The target is 4-hydroxy-4-methyl-2-oxoglutarate aldolase from unclassified Gammaproteobacteria.

Target sequence: MNTPDLSDKYPDKDFLLDFQSYSRIKSMHGQVSTVFCPDDNSLVREMLSEDGQQKILFVDGVKSENVALLGDNLVELAKENNWRGIIVNGRIRDAEIISKMDIAVFALGTCPRKSNKNNSGKKDIELLVDELTIKPNDWIYADINGILLSDSELEI

Starting minibinder: VSDEEDDAGLSPAERRIRALKRERARLLAEIRAKAQEVHDADPDNVAEYQRLMQLYFAGSQELIQLK

Predicted structure:
């Protein structure tokens, strides 16, 4: 069941827009882990280095257009560590390499500049994205139509 | 005179939520304006952009707690 079908079945569920799919995997769903990243992807690396347990990492970069928060090396790390996929509220790089990878990657766009590495940010916290709260272990349903949010698992 | 209709009948928490939403909108506008300035990777401009994002995030965390 894709996100339009889920929205029809659960018309009160909130969603995020404007995310694009960048890998070979065009859809995913699962529970989320969260991280806030102020132009610094140190904590992205830290979280992706841990066992992902088939969860989705939601990276809140506050829609920054200044740096990429994710490149091919971190996507490979996520794949190695059992992450379902990654959603970046911001920008990524190495899109031509990522486009061939078998782990879901969603982002708002690309940026060639690398991020800072100063351990800034916060892991495992509630996020406020487009006035919507995303809590650790919330459920996310993502495809090329959008990202649907739920505080509980939906019937698919 | 302040925005009296904005404060009328509001609890302290409701007034704080309104103030936080206004400040977050101001910070987003400043973040967007700064995006052009950080393209040259000047360390002072990058640091200021990061500071604005952290202030925006702190406001978001307070809004979550008040809701």
């Amino acid at each position: 069941m894709n996100t339009p079908d889920l929205s029809d079945k659960y018309p009160d569920k909130d969603f995020l827009l404007d995310f694009q799919s960048y890998s070979r995997i065009k859809s995913m769903h699962g529970q989320v882990s969260t991280v806030f990243c102020p132009d610094d992807n140190s904590l992205v690396r830290e979280m992706l280095s841990e066992d992902g347990q088939q969860k989705i990492l939601f990276v809140d970069g506050v829609k920054s257009e200044n740096v990429a928060l994710l490149g091919d090396n971190l996507v490979e790390l996520a794949k190695e560590n059992n992450w379902r996929g990654i959603i970046v509220n911001g920008r990524i790089r190495d899109a031509e390499i990522i486009s061939k990878m078998d782990i879901a990657v969603f982002a708002l766009g690309t940026c060639p500049r690398k991020s800072n590495k100063n351990n800034s940010g916060k892991k495992d916290i509630e996020l406020l994205v487009d006035e919507l709260t995303i809590k650790p272990n919330d459920w996310i349903y993502a495809d090329i139509n959008g990202i649907l949010l739920s505080d509980s698992e939906l019937e698919i | 005179v302040s925005d009296e209709e904005d404060d009328a009948g509001l609890s302290p928490a409701e007034r704080r939520i309104r103030a936080l939403k206004r400040e977050r909108a101001r910070l987003l506008a400043e973040i967007r304006a700064k995006a052009q300035e950080v393209h040259d990777a000047d360390p002072d401009n990058v640091a200021e952009y990061q500071r604005l994002m952290q202030l925006y995030f702190a406001g978001s965390q307070e809004l979550i707690q008040l809701k």

All structures and effects here are computed, so real binding may differ.

Does A to G at position 35 cost the binder any affinity? No, it brings a large predicted gain and becomes the parent for the next mutant. In the first helix, A35 has no stable target contact, while G35 grazes target D39 and N66. The binder shifts: its L28 meets target V62, R32 hydrogen bonds through backbone to N66, and V46 reaches N118, though I64 leaves L127. Removing the methyl group probably lets the helix settle closer.

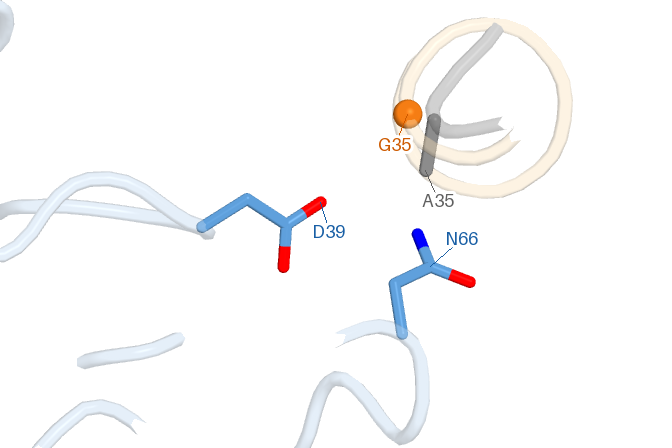
A to G at position 35 near target D39 and N66, with the parent laid onto the new pose (old side chain gray, new orange, target blue). In every panel, a dashed line is a polar contact in that particular model; some don't hold up in repeat predictions, and the text doesn't count them.

Do R to D at position 32 and V to I at position 46 reduce binding? Yes, the prediction is weaker, and the parent stays. Binder D32 loses the hydrogen bonds R32 makes to target V62 and N66. In the second helix, I46 loses target N118 and M53 leaves S120. Aspartate may be too short here, though neither substitution is isolated.

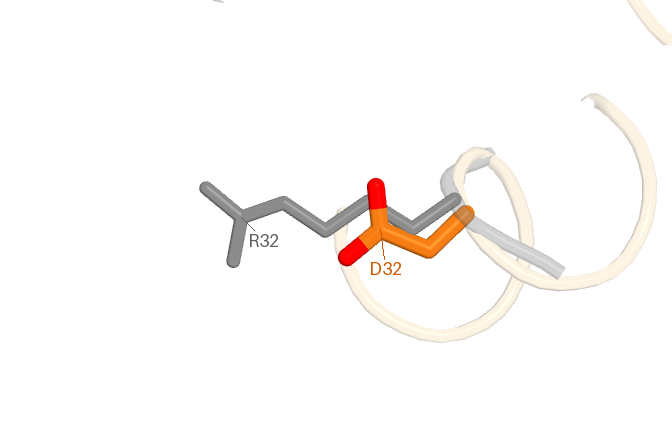
R to D at position 32, with the parent laid onto the new pose.

If we swap in I to M at position 31 and M to S at position 53, does the binder hold on differently? Yes, it is predicted to hold better, and both carry forward. Binder M31 lies against target P38, which I31 does not steadily reach. S53 only brushes target F36 and P38, where M53 packs against these and S120. The flexible methionine may take over covering the proline ring from the other helix.

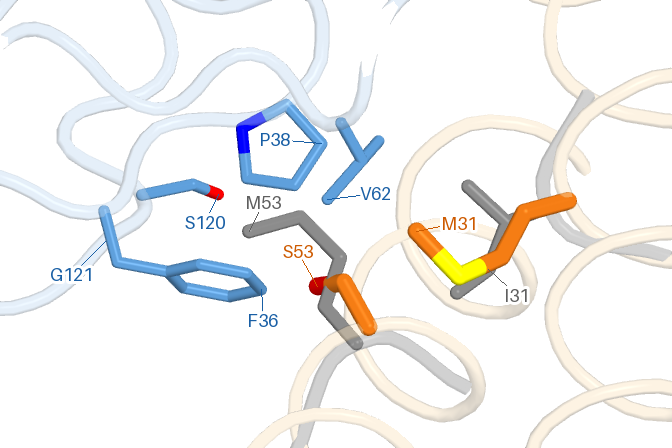
I to M at position 31 and M to S at position 53, with target F36, P38, V62, S120 and G121.

Do H to P at position 39, Y to A at position 49 and K to R at position 67 favor or disfavor binding? They strongly disfavor it in the model, which cannot place the mutant reliably, so the parent stands. In the parent, H39 grazes target R113 and N116, Y49 covers P38 and hydrogen bonds to D39, and the terminal K67 pairs with E131. Losing the tyrosine or distorting the first helix with proline could each be responsible.

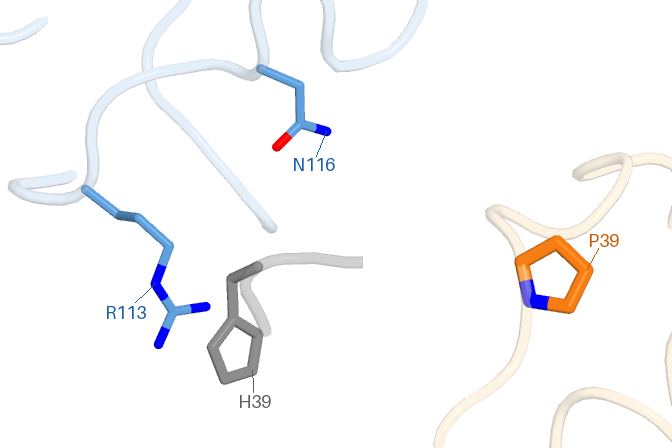
H to P at position 39 near target R113 and N116, with the mutant laid onto the parent's pose.

Could you tell me whether R to Y at position 32, Q to K at position 36 and K to L at position 67 make binding tighter or looser? Tighter, by prediction, and this mutant becomes the parent. Binder Y32 keeps the hydrogen bonds to target V62 and N66 and adds packing against K63 and S64. K36 skims target N66 as Q36 does, while L67 gives up the salt bridge and hydrogen bond to E131. The broad aromatic ring is the likeliest, though unproven, source of the gain.

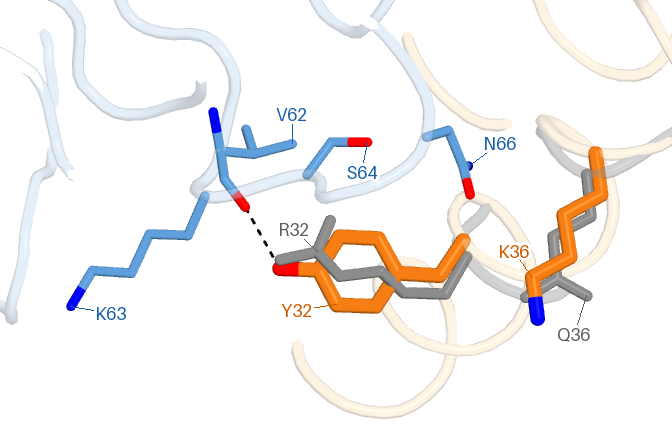
R to Y at position 32 and Q to K at position 36, with target V62, K63, S64 and N66.

Do M to E at position 31, G to L at position 35 and F to N at position 57 cost us anything? Yes, predicted binding falls sharply, leaving no dependable pose, and we keep the parent. Glutamate puts a charge where binder M31 covers target P38, and leucine adds bulk where G35 approaches D39 and N66. Asparagine removes the ring that rests on target F36, K122 and I125. Any of these could do the damage.

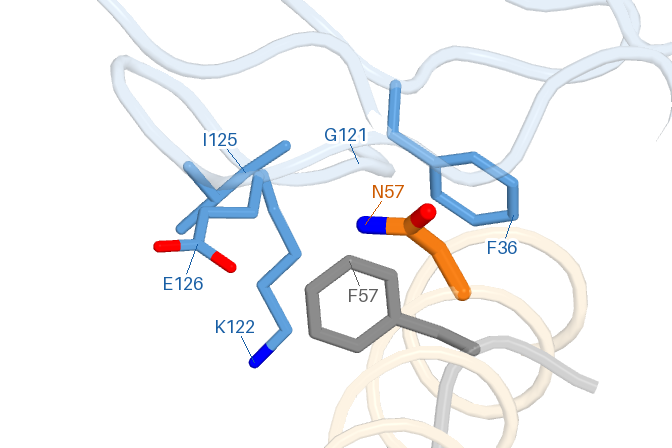
F to N at position 57 near target F36, K122 and I125, with the mutant laid onto the parent's pose.

Does Q to R at position 65 reduce binding? No, predicted binding holds, and the parent is unchanged. Near the end of the binder's second helix, neither side chain settles on the target, so the added charge appears to have no partner.

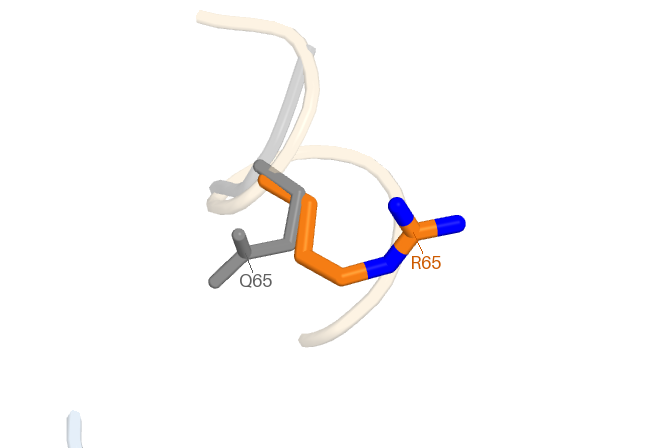
Q to R at position 65.

With E to L at position 37, D to G at position 40 and Q to D at position 54, does the grip change? Not really; it is modelled as about the same, and none is kept. Binder positions 37 and 40 have no lasting target contact before or after. D54 comes near target K122, but apparently too lightly for their opposite charges to matter.

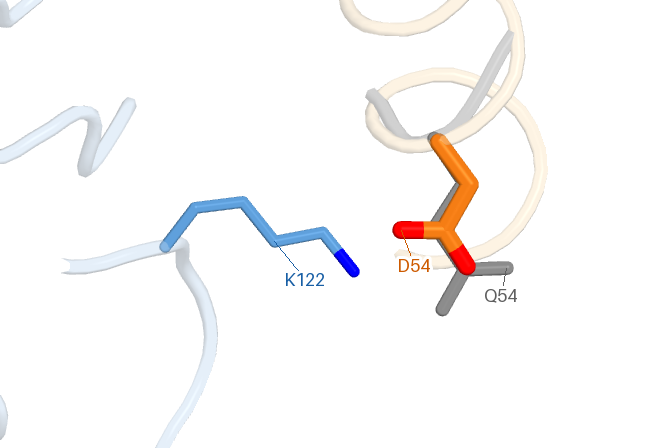
Q to D at position 54, with target K122.

Do K to A at position 21 and Y to N at position 32 help or hinder binding? They are predicted to hinder it and are dropped. In the first helix, A21 cannot form the salt bridge K21 makes with target E131. The smaller N32 retains the backbone hydrogen bond to target N66 but loses V62, K63 and S64. Binder Q50 also loses its hydrogen bond to target S120. Lost charge pairing and lost ring packing may both contribute.

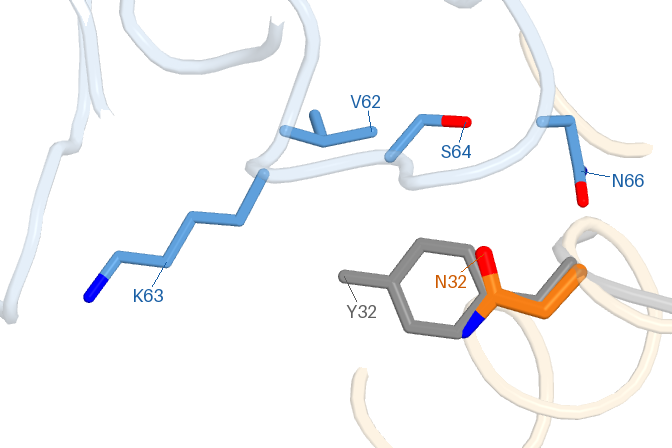
Y to N at position 32, with target V62, K63, S64 and N66.

Would V to I at position 46 with G to T at position 59 bind more tightly or more loosely? Neither, in the prediction, so the parent remains. Binder I46 sits against target N118 as valine does, and position 59 stays out of steady contact. The hydrogen bond from binder Q50 to target S120 disappears, suggesting it is dispensable.

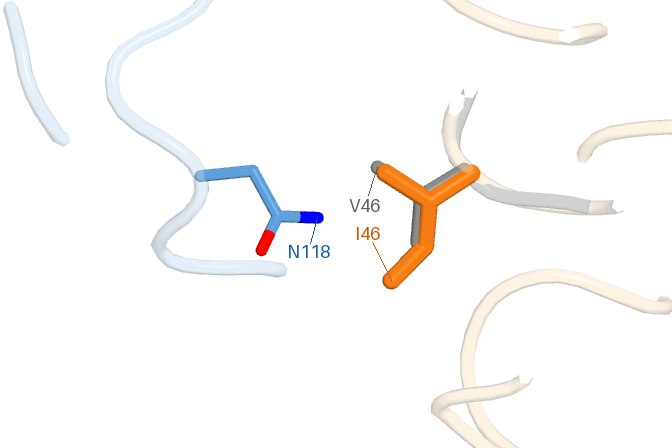
V to I at position 46, with target N118.

Is there a cost to V to I at position 46 together with Q to R at position 65? No cost is predicted, and no gain, so we keep the parent. Binder I46 still meets target N118, and R65 again finds no partner.

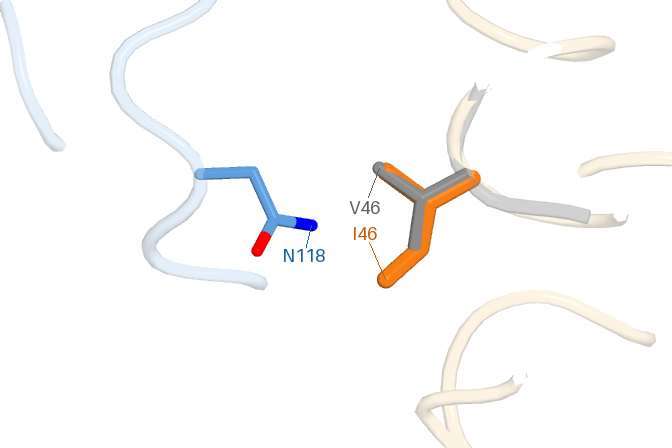
V to I at position 46 beside target N118.

Does L to R at position 67 weaken binding? No, computed binding holds, and leucine stays. At the binder's tip, R67 hydrogen bonds to the backbone of target E131, whereas L67 makes no regular contact. A bond at an exposed chain end may gain little over bonding to water.

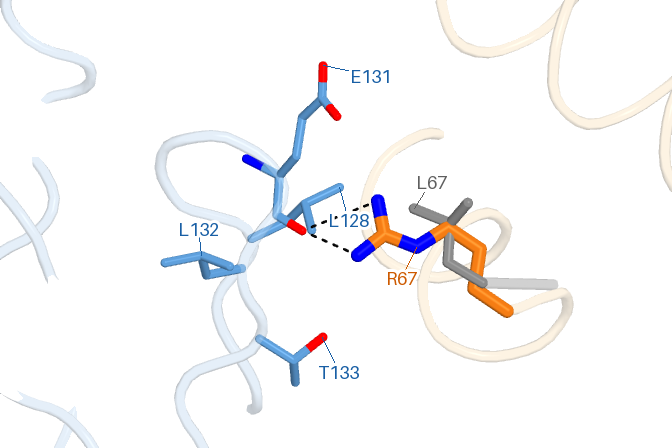
L to R at position 67, with target L128, E131, L132 and T133.

If we swap in V to I at position 46 alone, is the hold any different? Not really, by prediction, and valine is retained. Either branched side chain packs against target N118. This tolerance points toward aspartate at binder position 32 as the cause of the earlier paired loss, although that mutant has a different parent.

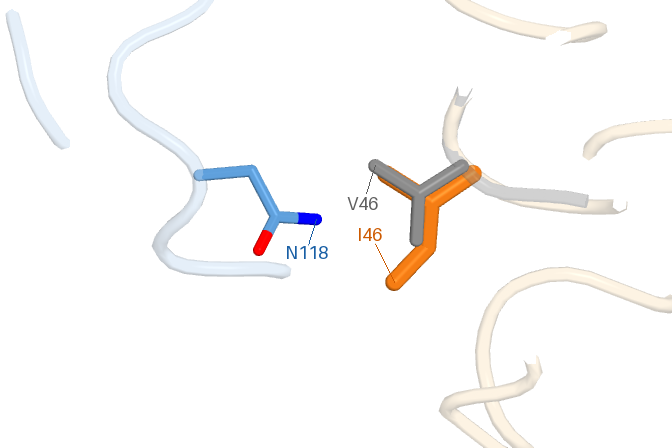
V to I at position 46 next to target N118.

Does A to V at position 25 favor or disfavor binding? It is expected to do neither and is not adopted. This site in the binder's first helix has no consistent target contact with either residue, so the extra hydrophobic bulk seems unused.

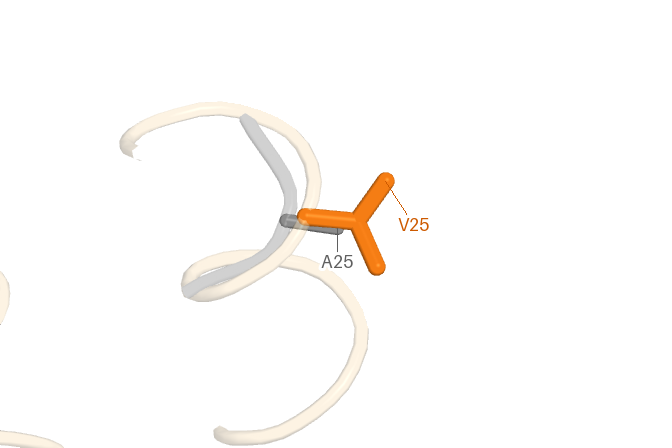
A to V at position 25.

Could you say whether Y to H at position 32, K to Y at position 36 and S to V at position 60 tighten or loosen binding? They loosen it in the model, so the parent stands. Binder H32 keeps target V62, S64 and N66 but misses K63. Y36 loses the light touch on target N66, while V60 meets L128 as serine does. Binder R24 trades target L128 for a salt bridge with E131, I64 leaves T133, and Q50 gains a hydrogen bond to the N118 backbone. The smaller ring and the losses around target L128 may outweigh the new polar links.

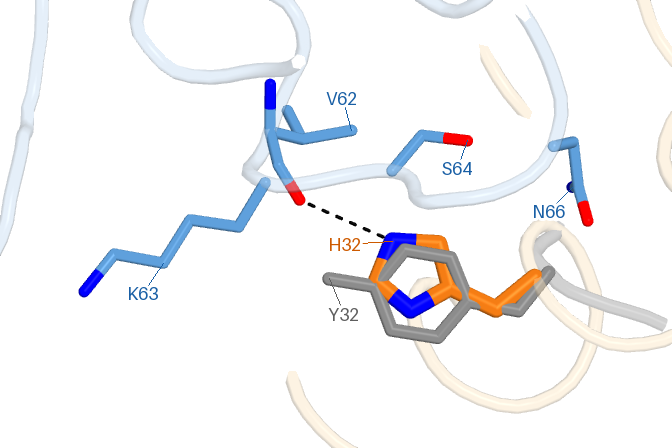
Y to H at position 32, with target V62, K63, S64 and N66.

Do Y to T at position 49 and Y to Q at position 56 cost any binding? Yes, the predicted loss is large, the pose changes, and neither is kept. From the second helix, Y49 packs against and hydrogen bonds to target P38 and D39, while Y56 covers F36 and V62. Neither replacement maintains a contact, suggesting that one or both rings anchor the helix.

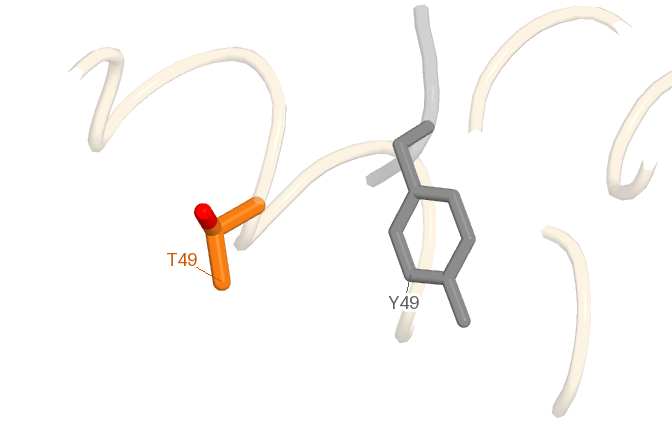
Y to T at position 49, with the parent laid onto the new pose.

Do R to E at position 24 and Y to L at position 56 reduce binding? Yes, greatly in the prediction, with no trustworthy pose, so the parent stays. Binder R24 lies against target L128 and hydrogen bonds to its backbone; glutamate cannot donate that bond and may repel target E131. Leucine is hydrophobic but may not span target F36 and V62 as Y56 does. Their separate effects are unknown.

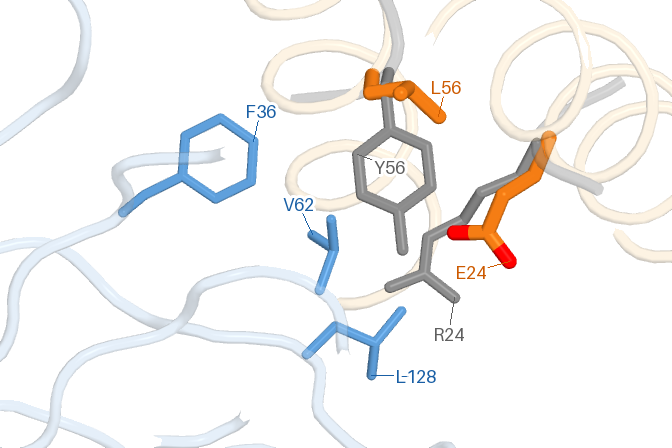
R to E at position 24 and Y to L at position 56 near target F36, V62 and L128, with the mutant laid onto the parent's pose.

The best design is predicted to bind far better than the start, with a confidently modelled interface. It carries M31, Y32, G35, K36, S53 and L67.

Final sequence: VSDEEDDAGLSPAERRIRALKRERARLLAEMYAKGKEVHDADPDNVAEYQRLSQLYFAGSQELIQLL

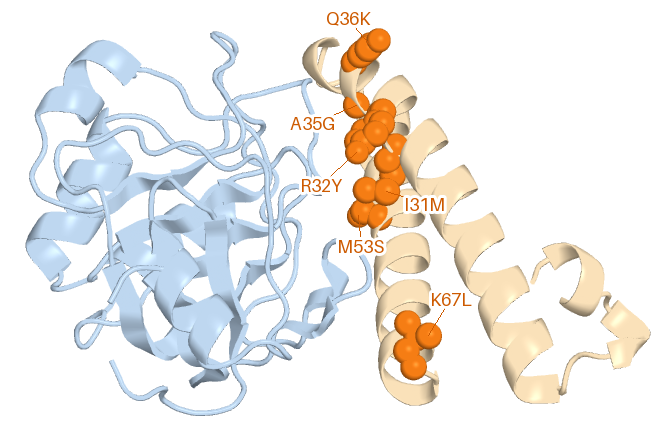
The final complex, with the target pale blue, the binder pale orange and side chains that differ from the start as orange spheres.

What does this target want from a binder? The predictions most clearly favor glycine at binder position 35, near target D39 and N66. Evidence from combined substitutions favors aromatic side chains on the main patches: binder Y32 along target V62 to N66, Y49 on P38 and D39, Y56 on F36 and V62, and F57 on F36, K122 and I125. They also favor methionine at binder position 31 over target P38, paired with a small serine at 53, and long basic residues at 21 and 24 beside target E131 and L128. Binder L28, L63 and I64 add hydrophobic packing on target V62 and around L128, though they are never varied.

The substitutions tried at binder positions 25, 37, 40, 54, 59 and 65 make little predicted difference, as do isoleucine at 46 and arginine for leucine at 67. The predictions argue against shrinking the aromatic residues, and, less certainly, against acids at 24, 31 or 32, bulk at 35, proline at 39 and removing the charge at 21.